# Substitutions in a nanobody directed at a CENP-V/GFA domain protein

The target is a CENP-V/GFA domain-containing protein from the fungal family Agaricaceae. The site spans several strands, a short helix and neighboring loops, and mixes hydrophobic side chains with charged and polar ones. The binder is a 124-residue nanobody (VHH). All structures and changes in binding described here are computed, and none has been checked by experiment.

Target sequence: MSTKTELAEVRRGSCLCGAVRYEVQGDPIRFMTCHCINCRKATGTAFMSNGLFPRNVAQRFRLVSGQEKLKVFLDKGTTSGVPLSRHFCRECGSNVVNVSKDPEKSKQYIAVAMGSLDDDMHWLPTGQFFPEQKRHWVVGIHMAEAKPT

Starting nanobody: QVQLQESGGGLVQAGESLRLSCAASGGTSSLLEMGWFRQAPGKEREFVASIELRDGTTYAMDFVKGRFTISRDNSKNTLYLQMNSLKPEDTAVYYCAANTDVDGSGDPSIYTYWGQGTQVTVSS

Folding the sequences together gives this model.
Amino acid sequence: MSTKTELAEVRRGSCLCGAVRYEVQGDPIRFMTCHCINCRKATGTAFMSNGLFPRNVAQRFRLVSGQEKLKVFLDKGTTSGVPLSRHFCRECGSNVVNVSKDPEKSKQYIAVAMGSLDDDMHWLPTGQFFPEQKRHWVVGIHMAEAKPT
Amino acid sequence: QVQLQESGGGLVQAGESLRLSCAASGGTSSLLEMGWFRQAPGKEREFVASIELRDGTTYAMDFVKGRFTISRDNSKNTLYLQMNSLKPEDTAVYYCAANTDVDGSGDPSIYTYWGQGTQVTVSS
């Protein structure tokens, strides 16, 4: 019996030092890995994991505290040509969320750095952005609906 | 409690310039973004431009691109909208808005604080 069909679960996220805290409600519209050079440089990792959460419904993403510590970098070098605002904690450097400067996209969703979620999550990525830029040694990511072999 | 007060509106002729100001006071340390909206009679409130308070980066809608410039002073207490090459269709009440969440990107429902508005009228 599912008791959650009417109420979406609230999940909490934070930066490494805990100064920046947010909440998301419900499931992401899409969970993607991004292998582009900018995401690798922004995170210092092999790829960024992105959960796209809706913004056009009441408070599906909410910044709870630490607004004064949240810094932004406007990444104008995106492949699409649309700038991306990358939000990170100025104290510890943790990436938290990204927002497209395309008003239509940013009305629909906000991209949460999935590594910043505190609560347990069971979602699998459903796709990859820029797989042609993937580091050759990155293999075996468990994807939802992976192609049959 | 943040309070926003617009000024600088008025009547101008087409082709002229006008600069709007928005003074922010109160607990402004939690503000992440400020922006300008406008509302013409009988129309919905429309996003014009915004500025990210932490790094000063700006965004403006295509219908004003190249004509309007959003900026702020170094104290970060006053927001400006420089409006050049004004057209009669720019006639509206202009509102200053501020946000304590990550950027609102043109969605008025995300902005927490609003000014009372200042009238801009552009005659032909």
């Amino acid at each position: 019996m599912s008791t959650k069909t009417e109420l979406a679960e609230v999940r909490r996220g934070s930066c490494l030092c805990g100064a920046v805290r947010y909440e998301v409600q419900g499931d992401p519209i899409r969970f993607m890995t991004c292998h582009c050079i900018n995401c690798r440089k922004a995170t210092g990792t092999a790829f960024m994991s992105n959960g796209l959460f809706p913004r056009n419904v009441a408070q599906r993403f909410r910044l709870v505290s630490g607004q004064e510590k949240l810094k932004v970098f406007l990444d104008k070098g995106t492949t699409s040509g649309v700038p991306l605002s990358r939000h990170f904690c100025r104290e510890c450097g943790s990436n938290v969320v990204n927002v497209s400067k395309d008003p239509e996209k940013s009305k629909q969703y906000i991209a949460v750095a999935m590594g910043s979620l505190d609560d347990d999550m069971h979602w699998l990525p459903t796709g990859q952005f820029f797989p042609e830029q993937k580091r050759h040694w990155v293999v075996g990511i468990h994807m939802a609906e992976a192609k049959p072999t | 409690q943040v309070q926003l007060q617009e000024s600088g509106g008025g009547l101008v002729q087409a082709g002229e310039s006008l600069r709007l100001s928005c003074a922010a006071s109160g607990g402004t340390s939690s503000l992440l973004e400020m922006g300008w909206f406008r509302q013409a009679p009988g129309k919905e409130r429309e996003f014009v431009a915004s500025i990210e308070l932490r790094d000063g980066t700006t965004y403006a809608m295509d219908f004003v691109k190249g004509r309007f410039t959003i900026s702020r002073d170094n104290s970060k207490n006053t927001l400006y909208l420089q409006m050049n090459s004004l057209k009669p269709e720019d006639t509206a009440v202009y509102y200053c808005a501020a946000n304590t969440d990550v950027d609102g990107s043109g969605d008025p429902s995300i902005y927490t604080y609003w000014g009372q508005g200042t009238q801009v009228t552009v005659s032909s």

Numbering is sequential along each chain and follows no antibody scheme. Substitutions are always in the binder. Each mutant is built from and compared with the reference, the best design up to that point.

## 1. S29R/T57W/D103P

One would expect the S29R/T57W/D103P variant to bind more tightly than the starting design. In CDR3, P103 gives up the aspartate's salt bridge to target K101, keeps its backbone hydrogen bond to target R55, and settles against target L63, H87 and I110, largely nonpolar surroundings that plausibly suit proline. In CDR2, W57 reaches target K101 as well as L74. R29 in CDR1, like the serine, only grazes target E68.

The pose shifts, and binder E52 and D55 take over the pairing with target K101, although binder D101 and V102 each lose a hydrogen bond. This mutant becomes the reference.

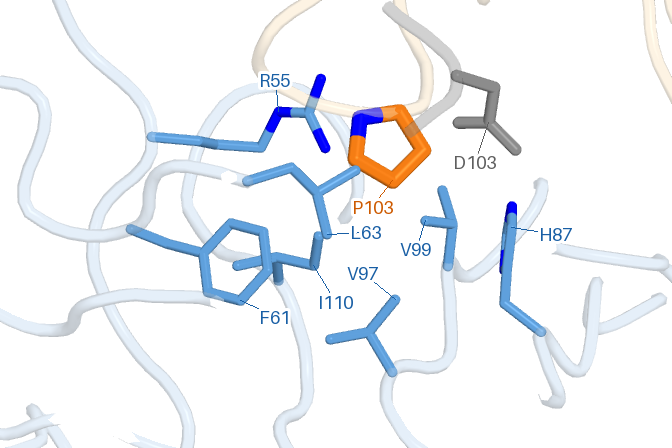
D103P among target R55, L63, H87 and I110, with the old side chain gray, the new one orange and target residues blue. Here and below, any dashes link polar atoms that lie close in one sampled model; the text counts only contacts that most of the models share.

## 2. T100R/P103I/D107H

Mutant T100R/P103I/D107H is predicted to have greatly diminished binding. No reliable pose emerges, so only the old contacts offer clues. T100 bonds to target Q67 through its backbone, and D107 merely brushes target N56. Replacing the well-packed, rigid P103 may unsettle CDR3, but the three effects cannot be separated. The reference stands.

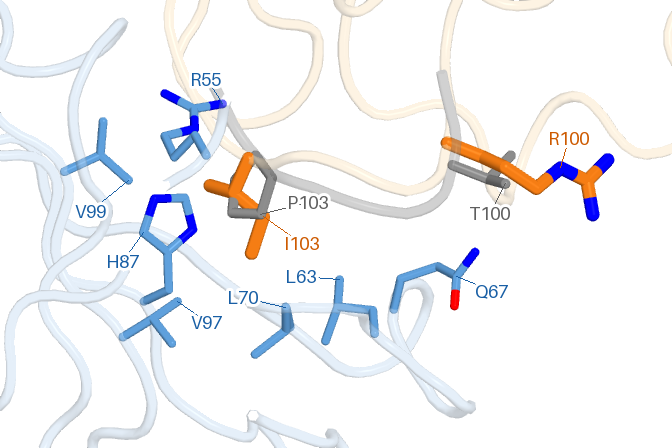
P103I and T100R with target R55, L63, Q67 and H87.

## 3. D55R/Y59E/V102F

What D55R/Y59E/V102F produces is much weaker predicted binding, without a dependable pose. Binder D55 hydrogen-bonds to target S85 and pairs with target K101, so arginine would put like charges together. Phenylalanine may also crowd the space V102 occupies beside target R55. Y59 has little contact to lose. The mutant is dropped.

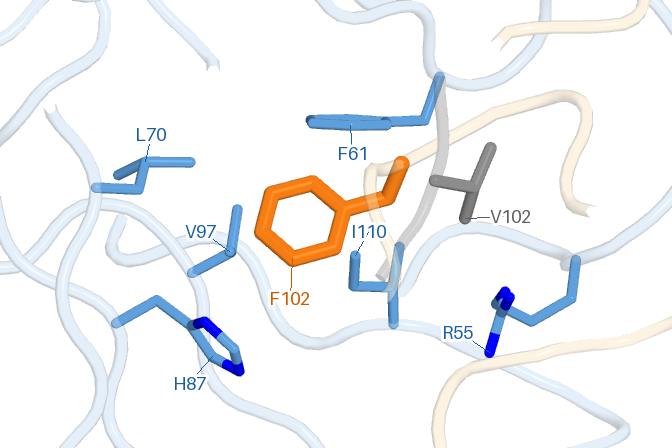
V102F with target R55, F61, H87 and I110.

## 4. W57T/P103D/T112D

With W57T/P103D/T112D, predicted binding goes down sharply, and the binder cannot be placed with confidence. Two reversions remove the tryptophan from target L74 and K101 and return a charge to the position facing target L63 and I110. The starting design accommodates both residues, so R29 or the new D112, at a position with no persistent contact, may also matter. The reference is kept.

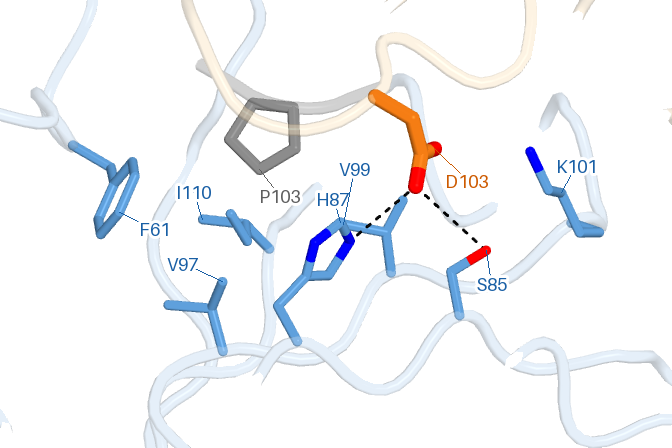
P103D with target H87, V99, K101 and I110.

## 5. R29S/W57T/D101N

When R29S/W57T/D101N is modeled, the complex is destabilized. The small T57 loses target L74 and hardly reaches target K101, while binder D55 slips off target V72. N101 still rests on target R62 but lacks the aspartate's backbone hydrogen bond to target L63. Position 29 remains peripheral, so the losses at 57 and 101 are the likelier causes. None of these changes is kept.

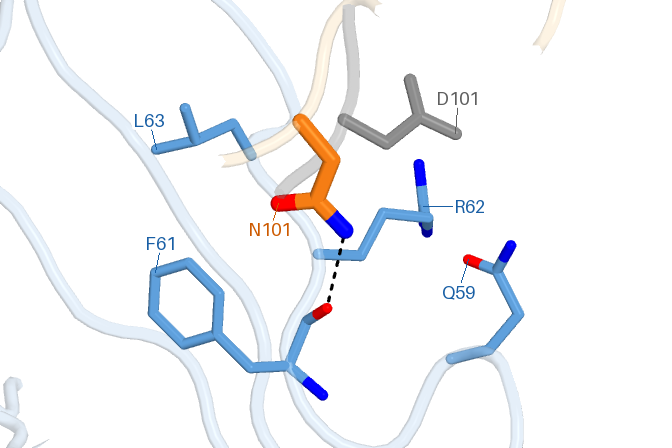
D101N with target F61, R62 and L63.

## 6. E33D/T100N/D101M

Under E33D/T100N/D101M, the interface is expected to become stronger. N100 preserves the backbone hydrogen bond to target Q67, and M101 both the backbone pairing with target L63 and the contact with target R62. Position 33 has no lasting contact before or after. The new interaction lies elsewhere, between binder R54 and the backbone of target L70, so the benefit may be indirect. This mutant is the new reference.

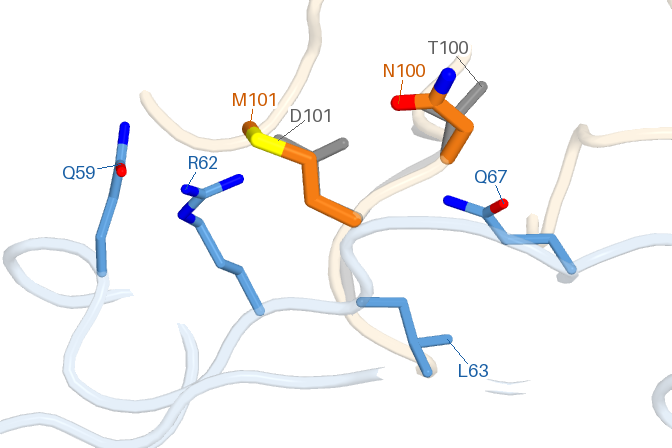
D101M and T100N with target R62, L63 and Q67.

## 7. R54Y/S105D

One would expect the R54Y/S105D variant to bind far more weakly than the reference, and no credible pose is found. R54 lies along target L70 and V72 and hydrogen-bonds to the backbone of target Q67 and L70, an arrangement a stiff aromatic ring probably cannot reproduce. S105 only skims target R55 and N56, and the effect of a charge there is unresolved. The reference is unchanged.

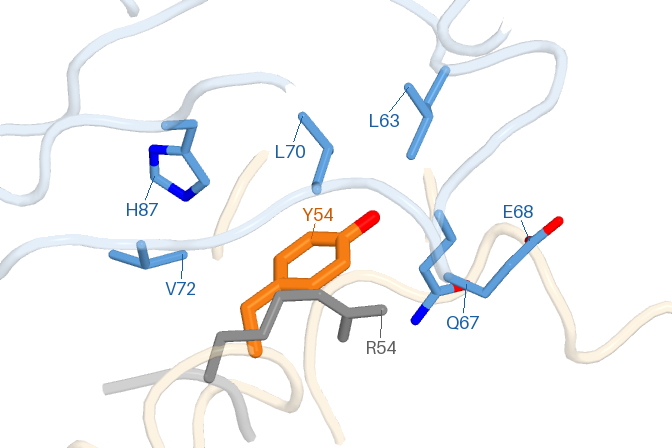
R54Y with target Q67, L70 and V72.

## 8. S30L/Y59E/N100W

Mutant S30L/Y59E/N100W shows diminished binding in the model. L30 makes fuller contact with target E68 than serine does, and W100 adds packing against target Q67 while keeping the backbone bond. E59 loses the tyrosine's faint contacts around target K101. The contacts do not readily explain the decline, and the mutant is set aside.

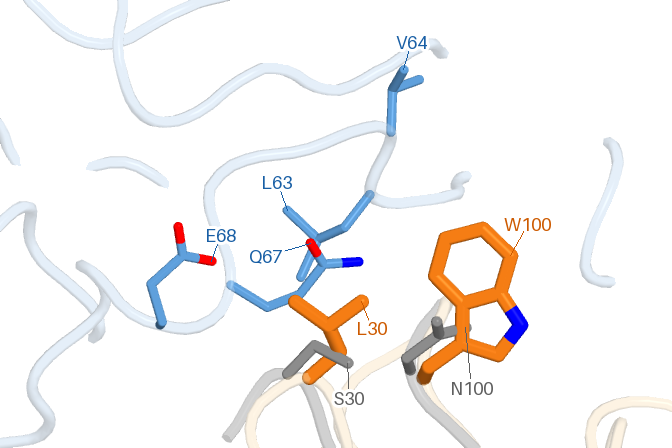
N100W and S30L with target Q67 and E68.

## 9. G106T/I110D

What G106T/I110D produces is tighter predicted binding. Binder position 110 trades contact with target N56 for a salt bridge to target R60, a natural partner for aspartate. T106, like the glycine, makes no persistent contact, though it may restrict the flexibility of CDR3. Binder Y59 also gains a hydrogen bond to target K101. Both substitutions enter the reference.

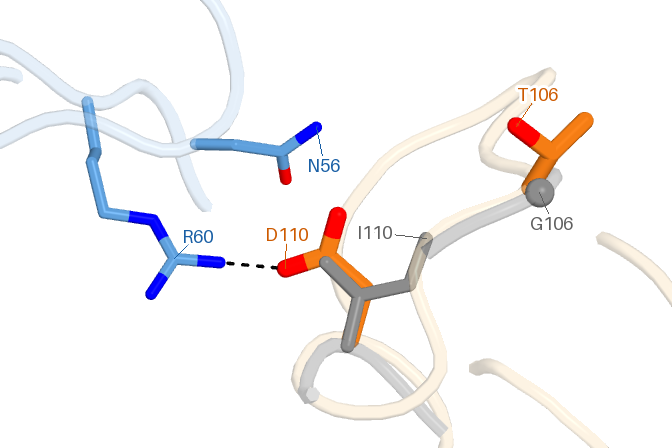
I110D and G106T with target N56 and R60.

## 10. L32F/N100R/M101N

With L32F/N100R/M101N, predicted binding goes down. F32 adds target L70 to the leucine's contacts with target L63 and Q67. R100 forms a further hydrogen bond to target Q67, and N101 retains the backbone pairing with target L63. These contacts do not account for the loss, and again extra contact is no guarantee of improvement. The reference stays.

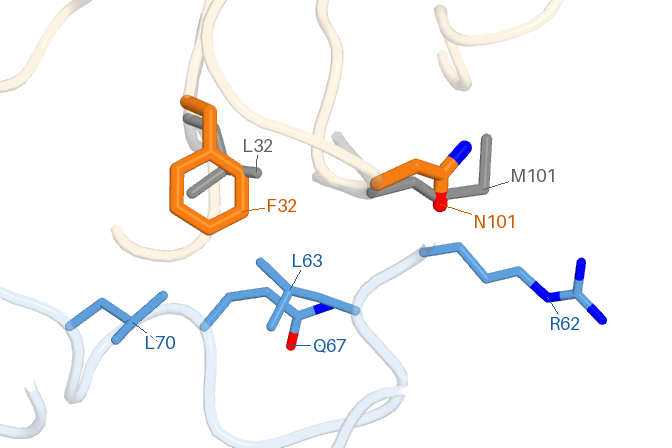
L32F and M101N with target R62, L63, Q67 and L70.

## 11. L32Q/Y59D/P103V

When L32Q/Y59D/P103V is modeled, the complex is severely destabilized and has no trustworthy pose. Glutamine makes the contact with target L63 polar, and aspartate may be too short to replace the Y59 hydrogen bond to target K101. Valine stays hydrophobic beside target H87, V99 and I110 but lacks proline's backbone constraint. Any of these could contribute, and none is retained.

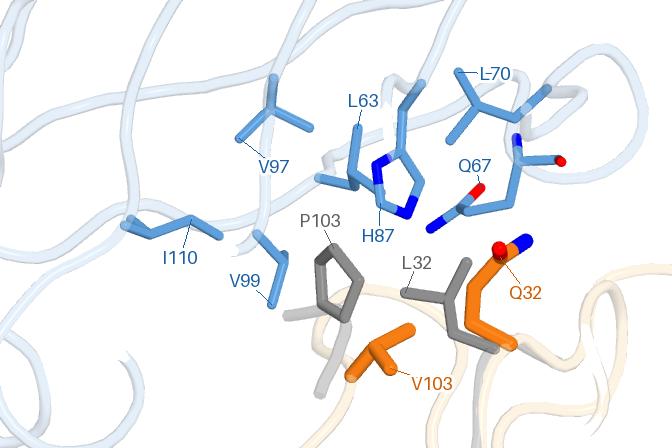
P103V and L32Q, laid onto the reference pose, with target L63, Q67, H87, V99 and I110.

## 12. E52I/D55N/V102S

Under E52I/D55N/V102S, the interface is expected to become much weaker, with no well-defined pose. E52I and D55N remove the acidic partners of target K101, and serine offers little to replace the packing of V102 against target F61 and R62. Both lost charge pairing and lost hydrophobic contact are plausible causes. The reference is kept.

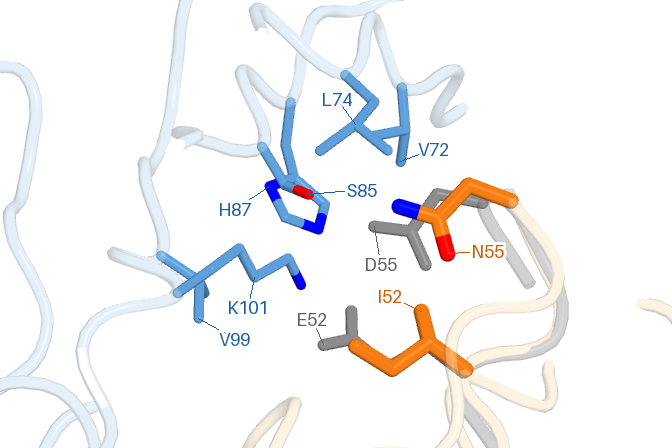
D55N and E52I, laid onto the reference pose, with target V72, S85 and K101.

## 13. W57T/M101L

One would expect the W57T/M101L variant to bind far more weakly than the reference. The binder adopts a different pose, in which T57 keeps none of the tryptophan's contacts with target L74, P83 and K101. L101 abandons the backbone pairing with target L63 and lies by target R55 and V99 instead. This fits an anchoring role for W57, although leucine's branching may share responsibility. The mutant is discarded.

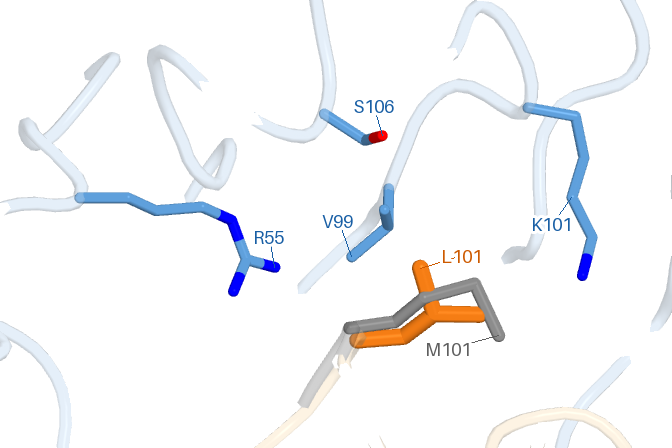
M101L, with the old binder laid onto the new pose, near target R55, V99 and K101.

## 14. R29Y/R54Q/D110A

Mutant R29Y/R54Q/D110A is predicted to have enhanced binding. Y29 rests against target E68, which arginine only grazes. The shorter Q54 hydrogen-bonds to the backbone of target L70 and V72, rather than Q67 and L70, and lies along target K71 and V72. Its amide can both donate and accept hydrogen bonds, which may suit this strand.

A110 forfeits the salt bridge to target R60, so that pairing appears dispensable. Binder L32 loses contact with target Q67, and the hydrogen bonding to target R55 passes from binder P103 to G104 and S105. This mutant becomes the reference.

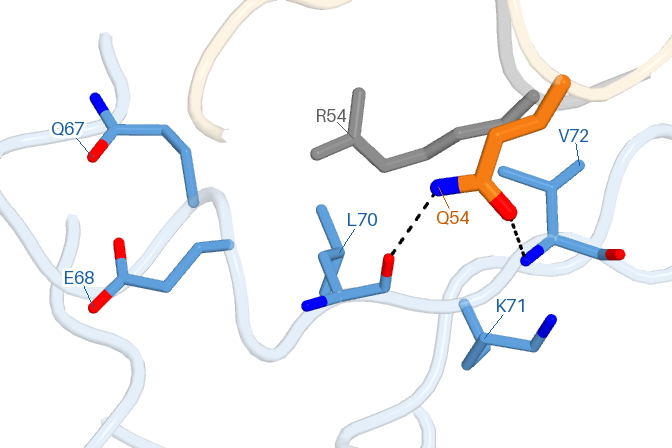
R54Q with target Q67, L70, K71 and V72.

## 15. Y29V/S105M

What Y29V/S105M produces is much weaker predicted binding. V29 still contacts target E68. M105 stays against target R55 but has no hydroxyl to bond with its backbone as serine does. Although binder P103 regains its bond to target R55, binder T106 and D107 release target N56, and M101 leaves target R62. This suggests that a small polar residue at 105 helps seat CDR3, though Y29V may contribute. The reference stands.

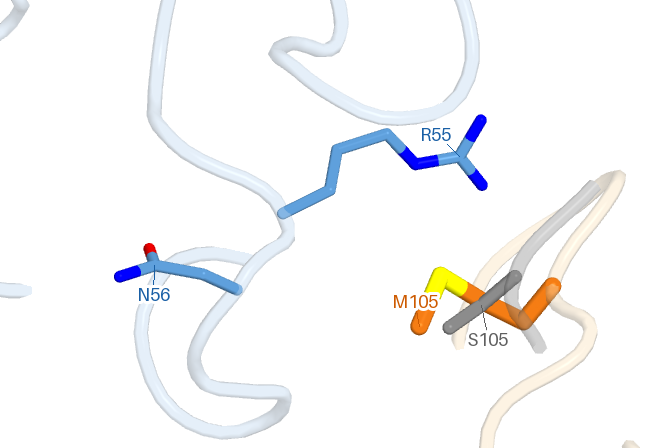
S105M with target R55 and N56.

## The final design

The best design is mutant 14, which builds on mutants 1, 6 and 9. It has a confidently modeled interface and is predicted to bind far better than the starting nanobody.

Final sequence: QVQLQESGGGLVQAGESLRLSCAASGGTYSLLDMGWFRQAPGKEREFVASIELQDGWTYAMDFVKGRFTISRDNSKNTLYLQMNSLKPEDTAVYYCAANNMVPGSTDPSAYTYWGQGTQVTVSS

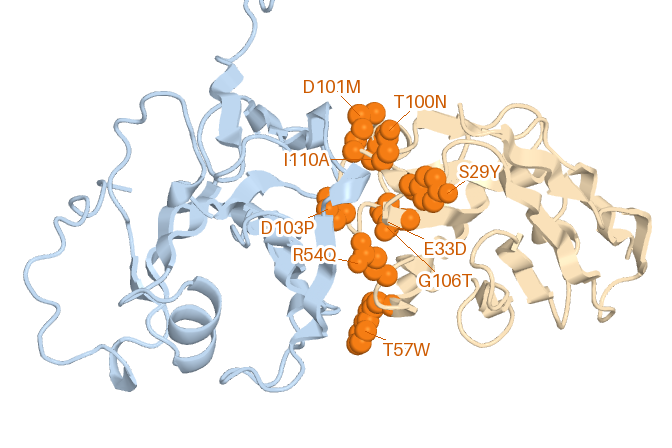
The final complex, with the target pale blue, the binder pale orange and side chains that differ from the start as orange spheres.

## What the predictions favor

No substitution is tested alone, so these preferences are inferences. In CDR2, the predictions favor acidic E52 and D55 around target K101, supported by aromatic W57 and Y59, and an amide at 54 that bonds to the backbone of target L70 and V72.

In CDR3, they favor compact, nonpolar V102 and P103 against the patch formed by target F61, L63, H87, V99 and I110. N100 and M101 hold target Q67 and L63 through backbone hydrogen bonds, and G104, S105 and T106 bond to the loop at target R55 and N56. In CDR1, L32 covers target L63 and Y29 meets target E68.

The changes to avoid are those recurring in mutants with poorer predicted binding: removing the acids at 52 or 55, shrinking W57, making 59 acidic, replacing L32, V102, P103 or S105, and placing a bulky side chain at 100.